# Minibinder against the Clostridium tRNA methylthiotransferase

The target is tRNA-2-methylthio-N(6)-dimethylallyladenosine synthase from Clostridium, possibly shown here as a single domain. The enzyme adds a methylthio group to a modified adenosine in certain tRNAs.

Target sequence: MNRRYTKEQIIDLVDRVRSRIPDVAITTDIIVGFPGETEEDFQDTLEVMRACKFDSAFSFIYSIRTGTPAAAMENQIPDEIKHDRLNRLLDVLRDISFGLNSKYEGRVLPVLVEEPSKNNTDRLSGRTETGKLVNFEGSFDHIGQIVNVKITKSGSFSLTGVEI

The site has three parts. In the middle is a strand, Ala25 to Ile31, with Phe58 and Phe60 nearby. On one side are helices carrying greasy residues (Ile10, Leu13, Val48) and basic ones (Arg16, Arg20). On the other is a patch formed by Pro110, Val111, Leu112, Thr128 and Ile146.

The binder is a 74-residue minibinder with one strand and two helices. Its strand lies along the target's strand, helix 1 reaches the Leu112 patch, and helix 2 runs by Ile21 and Arg16.

Starting binder: MKLLDEKFFDILIIIKTVKKGGLIPLSKNPTEEQKKHAEKEGKRHAKFYKKLTGKDPKEANEKFKKKIEDIINE

Structure prediction before any mutation:
């Protein structure tokens, strides 16, 4: 059974899903530096990201784990190349996400309150229904609850707001 | 025509509203990191669904999964 998709097939699938299901949010996971990844494969990944404009993307570097089948594979990618590819991916995602996220400024979104914000422990962090990260001023008593947050600023990888 | 190996990325489908289903991973061989991420996303969706409908999302997720599978197979 073929488990591979062409980039054109992925773009077509995303277009078909969005056409059939208005308001769907489509997210993806991206692995950079899996053994055997070529520069051409990585460029195809970037083209898919630009064409599909996923509502959210979770990216990570492939890490060698002793005893896994992937750890025994030939064509391991050097760490320098993995990090270079991740940085290039994040630049592409930054531009896409900035354009997508700016439309939320001034809006009120429901947010599941998860934990103190990593960047400022006086604030909270949480995620919207579609997984967008929100850092906001609010009540620490609301961790584990869904609250309304007015978005005051958008960024490439997160939103900023105030619980209302 | 080039083929993208499913190992380089996975497409997850998340529905934003109460009346829709949840996460549908397209990869059949996810890494442990992908599994952890999908579980976290699914738990969040279930909390939103339960808050807004008062119900467990299992039936809605199954119906949505079928709809997505039909689209994929067209």
């Amino acid at each position: 059974m073929n488990r591979r998709y062409t980039k054109e097939q992925i773009i077509d699938l995303v277009d078909r899903v969005r056409s059939r299901i208005p308001d769907v949010a489509i997210t993806t996971d991206i692995i950079v530096g899996f053994p055997g990844e070529t520069e051409e494969d990585f460029q195809d990944t970037l083209e898919v990201m630009r064409a599909c404009k996923f509502d959210s993307a979770f990216s990570f570097i492939y890490s060698i784990r002793t005893g896994t089948p992937a750890a025994a594979m030939e064509n391991q990618i050097p760490d320098e190349i993995k990090h270079d590819r991740l940085n290039r991916l994040l630049d592409v995602l930054r531009d896409i996400s900035f354009g997508l996220n700016s439309k939320y400024e001034g809006r009120v979104l429901p947010v599941l309150v998860e934990e103190p914000s990593k960047n400022n422990t006086d604030r909270l962090s949480g995620r919207t229904e579609t997984g967008k990260l929100v850092n906001f001023e609010g009540s620490f008593d609301h961790i584990g609850q869904i609250v309304n947050v007015k978005i005051t600023k958008s960024g490439s990888f997160s939103l900023t707001g105030v619980e209302i | 025509m080039k083929l993208l190996d499913e190992k380089f990325f996975d497409i997850l489908i998340i529905i934003k509203t109460v009346k829709k289903g949840g996460l549908i991973p397209l990869s059949k061989n996810p890494t442990e990191e992908q599994k952890k991420h999908a579980e976290k996303e699914g738990k969040r969706h279930a909390k939103f669904y339960k808050k807004l409908t008062g119900k467990d999302p299992k039936e809605a997720n199954e119906k949505f999964k079928k709809k997505i599978e039909d689209i994929i197979n067209e």

Structures and outcomes here are all computed; none of it has been measured. Each mutant is compared with the template, the best design so far.

## 1. D10P and K67E

The D10P, K67E mutant is predicted to outperform the template. In the starting design, binder Asp10 sits in the loop before the strand, bonded through its backbone to target Thr28 and Asp29, with its negative charge close to that of Asp29. Pro10 packs on Ile31 and Phe34 instead, and binder Leu12 takes up the backbone bonds to Thr28 and Asp29. On helix 2, residue 67 packs on Ile21 as either Lys or Glu. Relief of the charge clash at Asp29 may help, though the two substitutions are not separated. Both carry forward into the template.

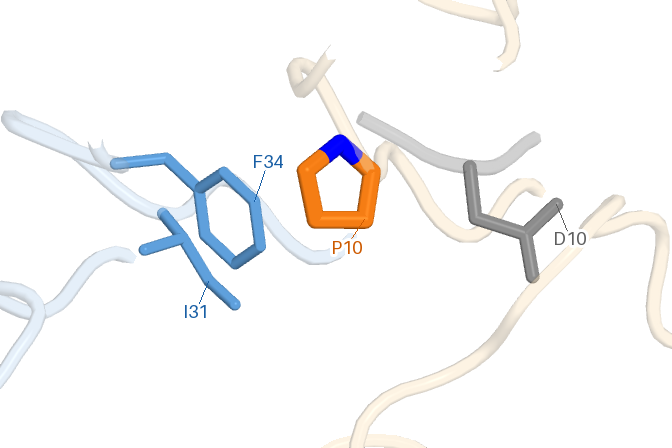
Close-up of D10P with target residues Ile31 and Phe34; old side chain gray, new one orange, target blue, and the old binder laid onto the new pose. The close-ups each come from a single predicted structure, whose polar contacts are dashed; the text counts only contacts that most of the models share.

## 2. F9D, E41D and K51A

The F9D, E41D, K51A mutant looks, by prediction, like a better binder than the template. Binder Phe9, in the loop, packs on target Asp41, a charged partner that offers a ring little. Asp9 has no steady contact. On helix 1, Asp41 of the binder just grazes target Thr27, and Ala51 keeps only a light touch on Ile146, where Lys51 had packed. The pose shifts, and binder Ile11 now packs on Thr45, Val48 and Met49. That new greasy contact is a plausible source of the gain, but no single substitution can claim it. All three join the template.

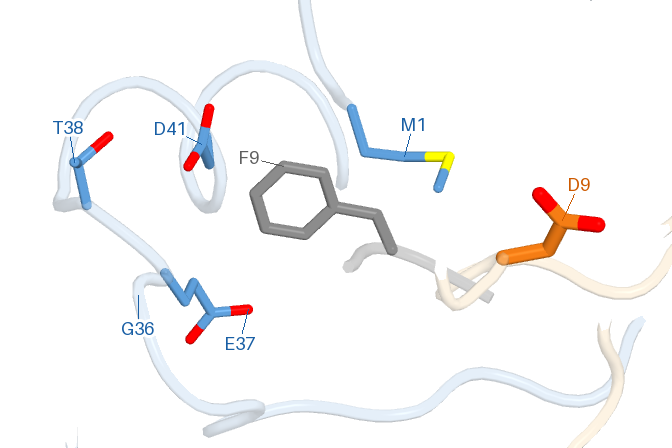
Close-up of F9D with target residues Met1, Gly36, Glu37, Thr38 and Asp41.

## 3. I11Y, K16F and V18P

Incorporating I11Y, K16F and V18P is predicted to reduce affinity. Tyr11, on the binder's strand, still packs on Thr45 and Met49 and adds Ile10 and Ile30, but loses Val48. Phe16 keeps its backbone bond with Ala25 and adds packing on Glu129. Pro18 only brushes Glu129, where Val18 had packed. Tyrosine's polar hydroxyl may suit this greasy pocket less well than isoleucine. The template is unchanged.

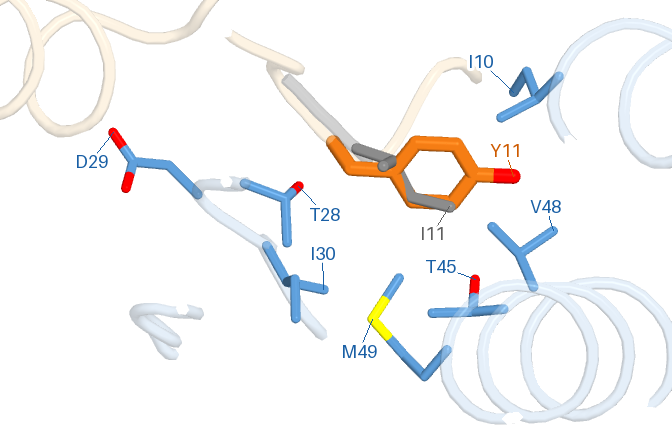
Close-up of I11Y with target residues Ile10, Thr28, Asp29, Ile30, Thr45, Val48 and Met49.

## 4. I11Y and K16F

With I11Y and K16F but Val18 left alone, the binder likely ranks below the template. The proline is therefore not needed for the predicted loss. Tyr11 now keeps Thr45, Val48 and Met49 and adds Ile10, while Phe16 again gains Glu129. At the changed positions, then, contacts grow rather than shrink. The one visible cost is next door, where binder Leu12 no longer packs on Asp29, and that hardly explains the result. The template stands.

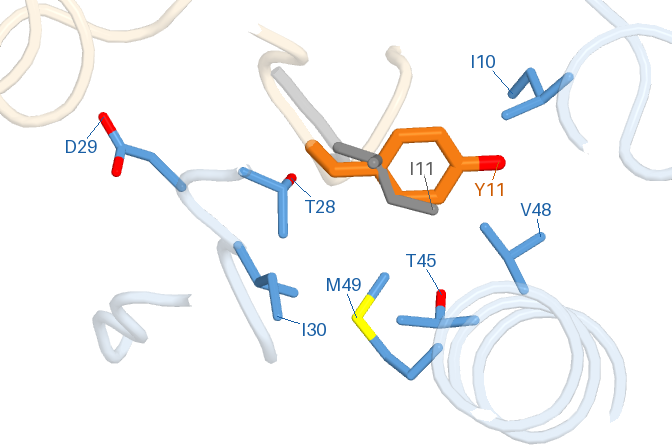
Close-up of I11Y, without V18P, with target residues Ile10, Thr28, Asp29, Ile30, Thr45, Val48 and Met49.

## 5. L12S and K20S

The short version for L12S with K20S: likely worse binding. Ser12 keeps both backbone hydrogen bonds, to Thr28 and with Asp29, because these don't depend on the side chain. What goes is leucine's packing on Asp29. Lys20, in the loop after the strand, gives up a faint touch on Ile21. Farther off, binder Arg44 and Lys47 stop packing on Leu112. Serine's small, polar side chain probably covers the strand less well. The template is kept.

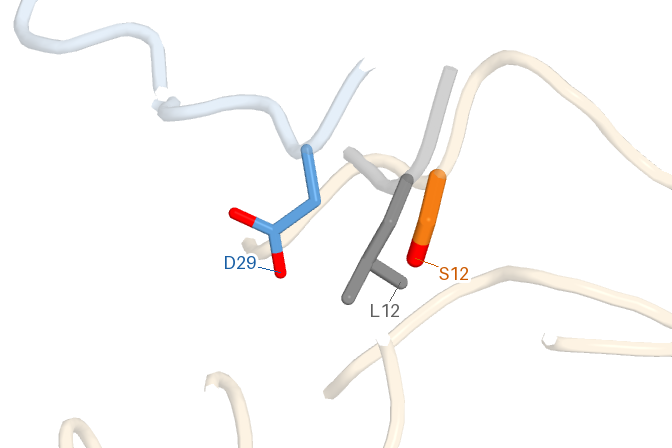
Close-up of L12S with target residue Asp29.

## 6. F8L, F48L and F64D

The F8L, F48L, F64D mutant is predicted to underperform the template by a wide margin. Phe48, on helix 1, covers Pro110, Val111, Leu112, Thr128, Glu129 and Ile146; Leu48 holds only Leu112 and Glu129. Leu8 trades packing on Tyr62 for faint touches on Phe34 and Ala70, and Asp64 loses Ile21 altogether. Three aromatic rings disappear from greasy surfaces at once, which likely accounts for the drop, but their shares can't be told apart. Nothing carries forward.

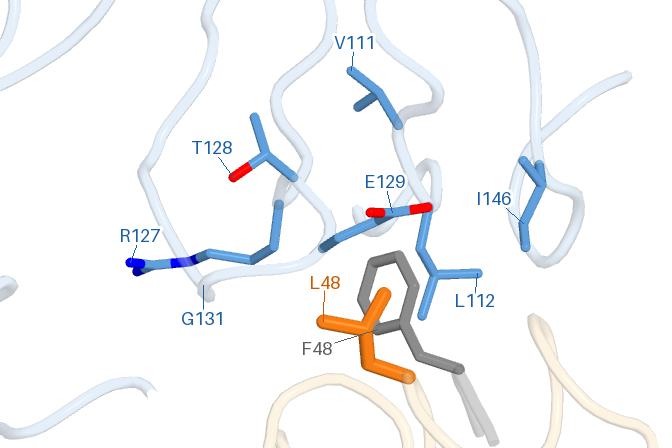
Close-up of F48L with target residues Val111, Leu112, Arg127, Thr128, Glu129, Gly131 and Ile146.

## 7. D9F and V18P

The D9F, V18P mutant looks, by prediction, like a worse binder than the template. D9F restores the phenylalanine of the starting design. Phe9 lightly touches Ile10, Thr45 and Val48, while Ile11 loses its packing on Thr45, Val48 and Met49 as the pose shifts. Pro18 still packs on Glu129. The bulky ring may be competing with Ile11 for the same surface. The template keeps Asp9.

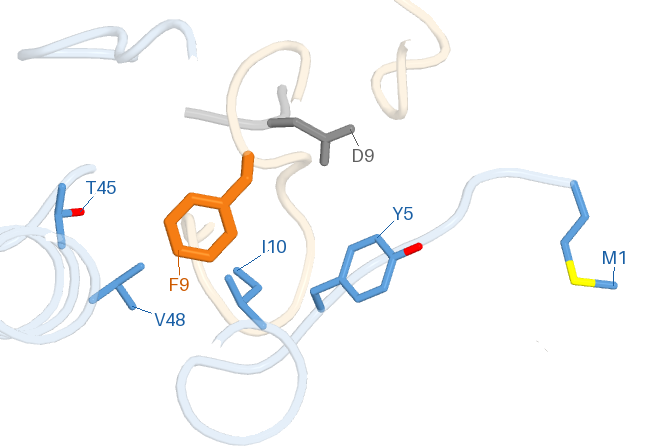
Close-up of D9F with target residues Met1, Tyr5, Ile10, Thr45 and Val48.

## 8. I13W and K16L

Incorporating I13W and K16L is predicted to reduce affinity sharply. Ile13 packs on Ile10 and Phe54; Trp13 faces Asp29 instead and forms the backbone bonds that Leu12 makes in the template. Leu16 packs on Ile26 but loses the backbone bond with Ala25 and its packing on Ala25, Thr27 and Thr130. Pro10's backbone bond with Ile31 goes too. Tryptophan's size may be what pushes the strand out of place. The template is unchanged.

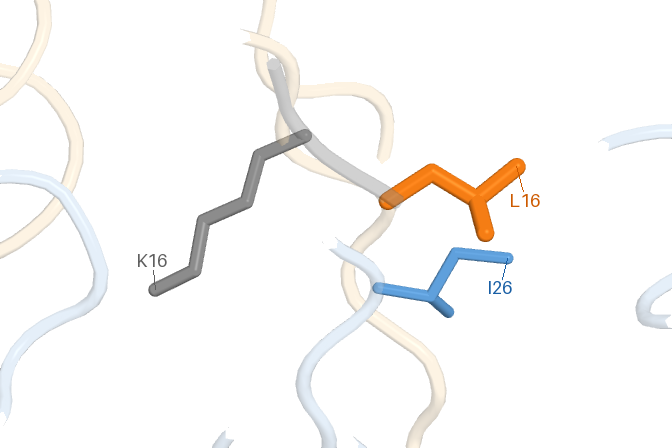
Close-up of K16L with target residue Ile26, the old binder laid onto the new pose.

## 9. K16F and T17G

With K16F and T17G, the binder likely ranks alongside the template. Phe16 reproduces lysine's contacts: the backbone bond with Ala25 and packing on Ala25, Thr27 and Thr130. Gly17 swaps faint touches on Asp23 and Val24 for one on Glu129. Elsewhere, binder Lys7 gains a salt bridge with target Asp41, while Phe64 lets go of Ile21. Position 16 seems to work mainly through its backbone and bulk, not its charge. With no predicted gain, the template stays.

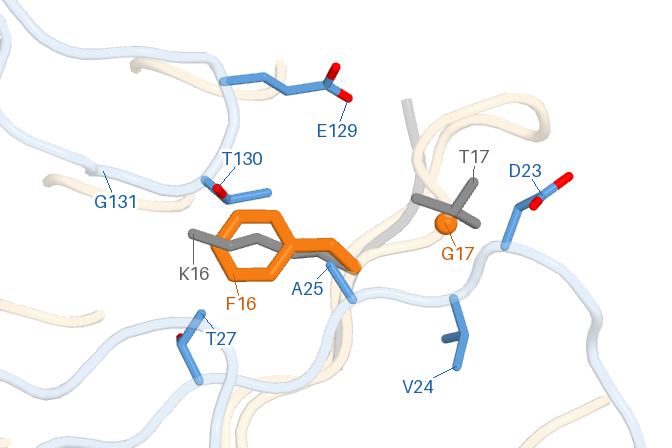
Close-up of K16F and T17G with target residues Asp23, Val24, Ala25, Thr27, Glu129, Thr130 and Gly131.

## 10. V18S, Q34E and H37F

The short version for V18S, Q34E and H37F: likely much worse binding. On helix 1, the Gln34 side chain hydrogen-bonds to the backbone of Asp29, and His37 bonds to Asp29 while packing on Phe58 and Phe60. Glu34 instead brings a negative charge up to Asp29, and Phe37 packs on Thr27 and Phe58 with no hydrogen bond. Ser18 only skims Asp23 and Glu129. Repulsion at Asp29, plus the lost bonds, is a likely cause. The template is kept.

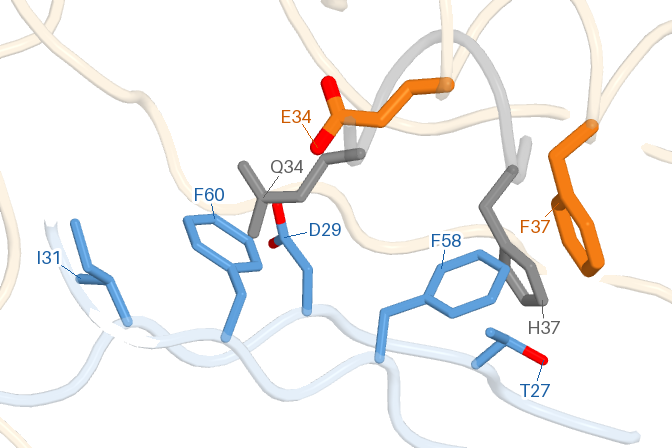
Close-up of H37F and Q34E with target residues Thr27, Asp29, Ile31, Phe58 and Phe60.

## 11. L3A, R44L and F64M

The L3A, R44L, F64M mutant is predicted to fall far short of the template. Residue 3 has no steady contact before or after. Leu44 packs on Leu112 and Arg127 just as Arg44 does, without placing a positive charge beside Arg127. Met64 still packs on Ile21. The only listed loss is Lys16's packing on Thr130, so the contacts don't account for so large a drop. The template stands.

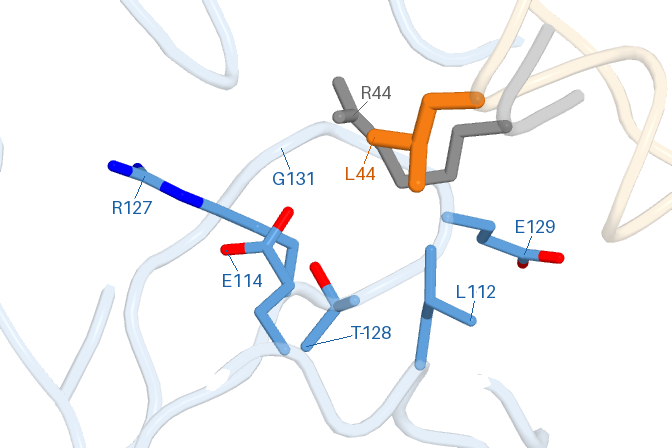
Close-up of R44L with target residues Leu112, Glu114, Arg127, Thr128, Glu129 and Gly131.

## 12. P10Q and R44F

The P10Q, R44F mutant looks, by prediction, like neither a better nor a worse binder than the template. Phe44 packs on Leu112 and Arg127 and reaches Glu114. Gln10 gives up the backbone bond with Ile31 but packs on Ile31 and Phe34. The pose shifts and Ile11 loses its three partners, while binder Phe8 gains Ile10 and Ala51 packs on Ile146. The broad ring at position 44 may help offset the losses. The template remains.

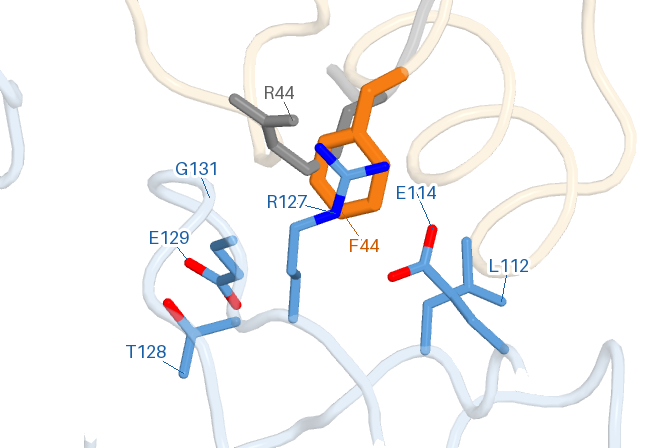
Close-up of R44F with target residues Leu112, Glu114, Arg127, Thr128, Glu129 and Gly131.

## 13. P10R and H37P

Incorporating P10R and H37P is predicted to reduce affinity. Arg10 keeps proline's contacts, the backbone bond with Ile31 and packing on Phe34. Pro37 keeps only Phe60, losing the hydrogen bond to Asp29 and the packing on Phe58. Proline has no side-chain group to bond with Asp29, which probably matters here. The template keeps His37.

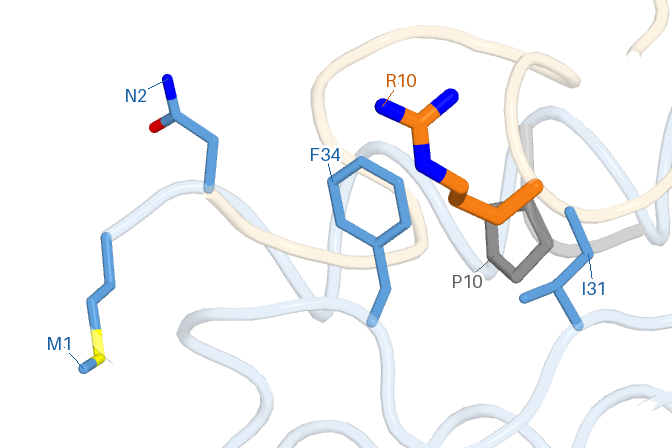
Close-up of P10R with target residues Met1, Asn2, Ile31 and Phe34.

## 14. V18R and F48M

With V18R and F48M, the binder likely ranks below the template. Arg18 stays packed on Glu129, an opposite charge, and Met48 touches all six residues that Phe48 does. Binder Lys47 even gains a hydrogen bond to the backbone of Gly144, though Lys16 stops packing on Ala25. The contacts give no clear reason for the predicted loss. The template is unchanged.

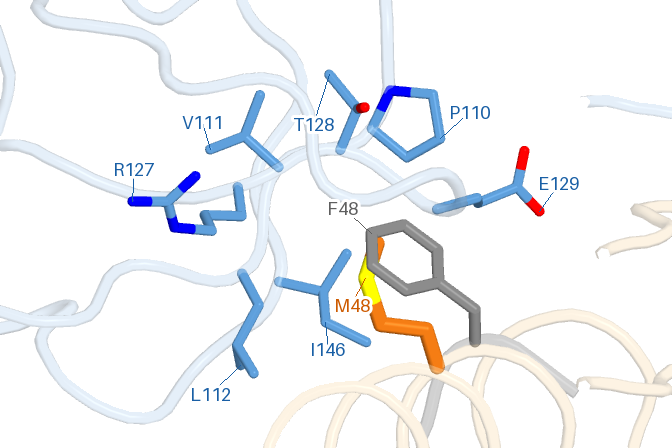
Close-up of F48M with target residues Pro110, Val111, Leu112, Arg127, Thr128, Glu129 and Ile146.

## 15. L3S and H37G

The short version for L3S with H37G: likely much worse binding. Residue 3 touches nothing steadily in either form. Gly37 has no side chain, so the hydrogen bond to Asp29 and the packing on Asp29, Phe58 and Phe60 all vanish. The pose shifts, and Lys16 loses Ala25 and Thr27. The empty space at position 37 is the likelier cause. The template stands.

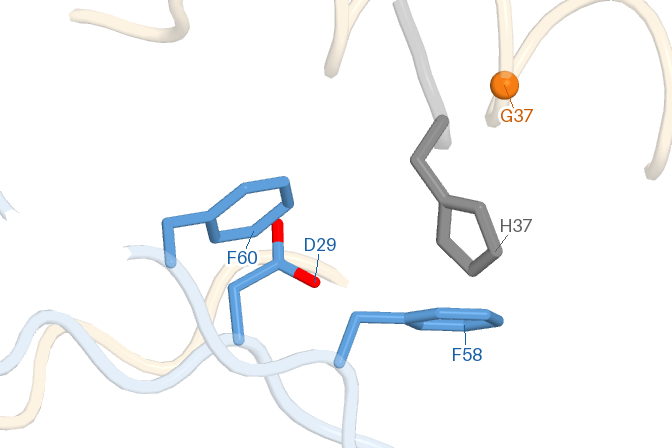
Close-up of H37G with target residues Asp29, Phe58 and Phe60.

## 16. P10I, F48Y and A51K

The P10I, F48Y, A51K mutant is predicted to underperform the template. Tyr48 gains a hydrogen bond to the backbone of Pro110 but no longer packs on Pro110 or Val111. Ile10 keeps proline's contacts and adds Ile31, and Lys51 packs on Gln145 and Ile146. Ile11 again loses Thr45, Val48 and Met49 as the pose shifts. A polar hydroxyl may sit poorly on the greasy patch. Nothing carries forward.

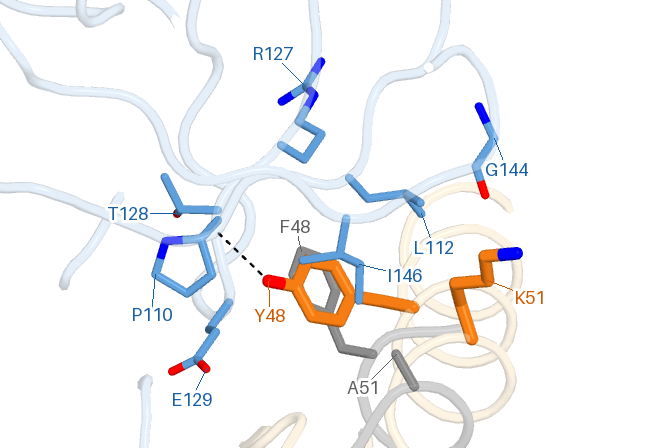
Close-up of F48Y and A51K with target residues Pro110, Leu112, Arg127, Thr128, Glu129, Gly144 and Ile146.

## 17. K20V and E74S

The K20V, E74S mutant looks, by prediction, like a far worse binder than the template. Glu74, at the binder's tail end, forms a salt bridge with Arg20; Ser74 makes only a hydrogen bond to Arg16. Val20 loses a faint touch on Ile21, and Ile11 lets go of Thr45 and Met49. Serine has no charge to offer this basic corner, a likely part of the loss. The template is kept.

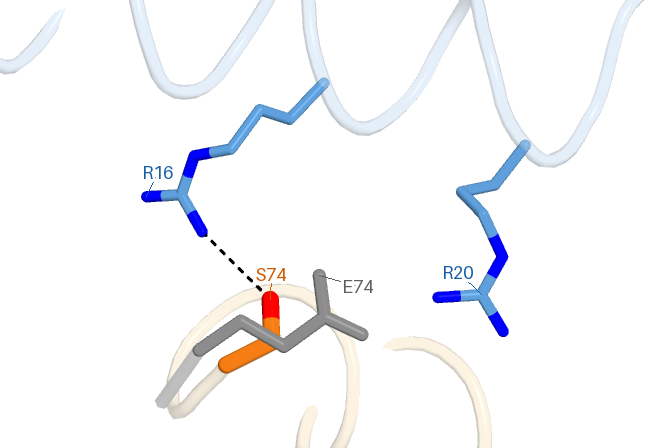
Close-up of E74S with target residues Arg16 and Arg20.

## The final design

The best design is the template set by the second mutant: the starting binder plus D10P, K67E, F9D, E41D and K51A. It is predicted to bind far better than the start.

Final sequence: MKLLDEKFDPILIIIKTVKKGGLIPLSKNPTEEQKKHAEKDGKRHAKFYKALTGKDPKEANEKFKKEIEDIINE

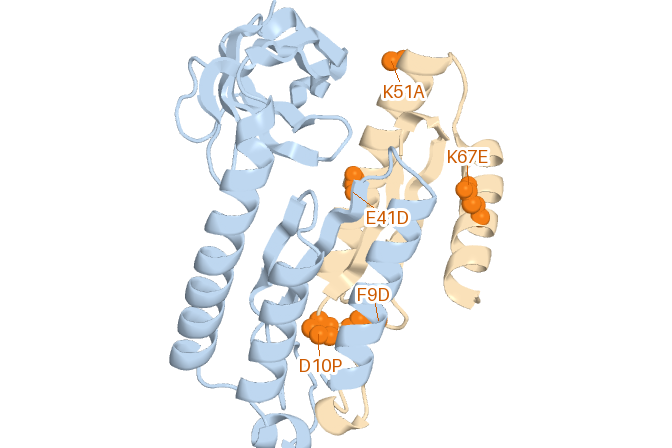
The whole final complex, target pale blue and binder pale orange, with the side chains that differ from the start as orange spheres.

## What this target wants from a binder

The predictions favor a strand paired with target residues Ala25 to Ile31, with greasy side chains at binder positions 11, 12 and 13. Ile11 is favored over Tyr, although one mutant holds level without Ile11's usual contacts. Position 16 appears to accept Lys or Phe.

Asp29 wants hydrogen-bonding partners, not more negative charge. His37 is the clearest case: Phe, Pro and Gly all appear in weaker mutants. Gln34 is favored over Glu, though that test included other substitutions.

The Leu112 patch favors Phe48; Leu, Met and Tyr all come with predicted losses, never tested alone. Position 44 seems to accept Phe, while Leu came with a large, unexplained drop. Near Ile21, Phe64 is best left in place, and by Arg20 an acid such as Glu74 is favored.

In the loop before the strand, the predictions favor Asp over Phe at position 9 and an uncharged Pro over Asp at position 10. What to avoid is bulk that disturbs the strand, acids beside Asp29, and small or polar replacements on the greasy patches.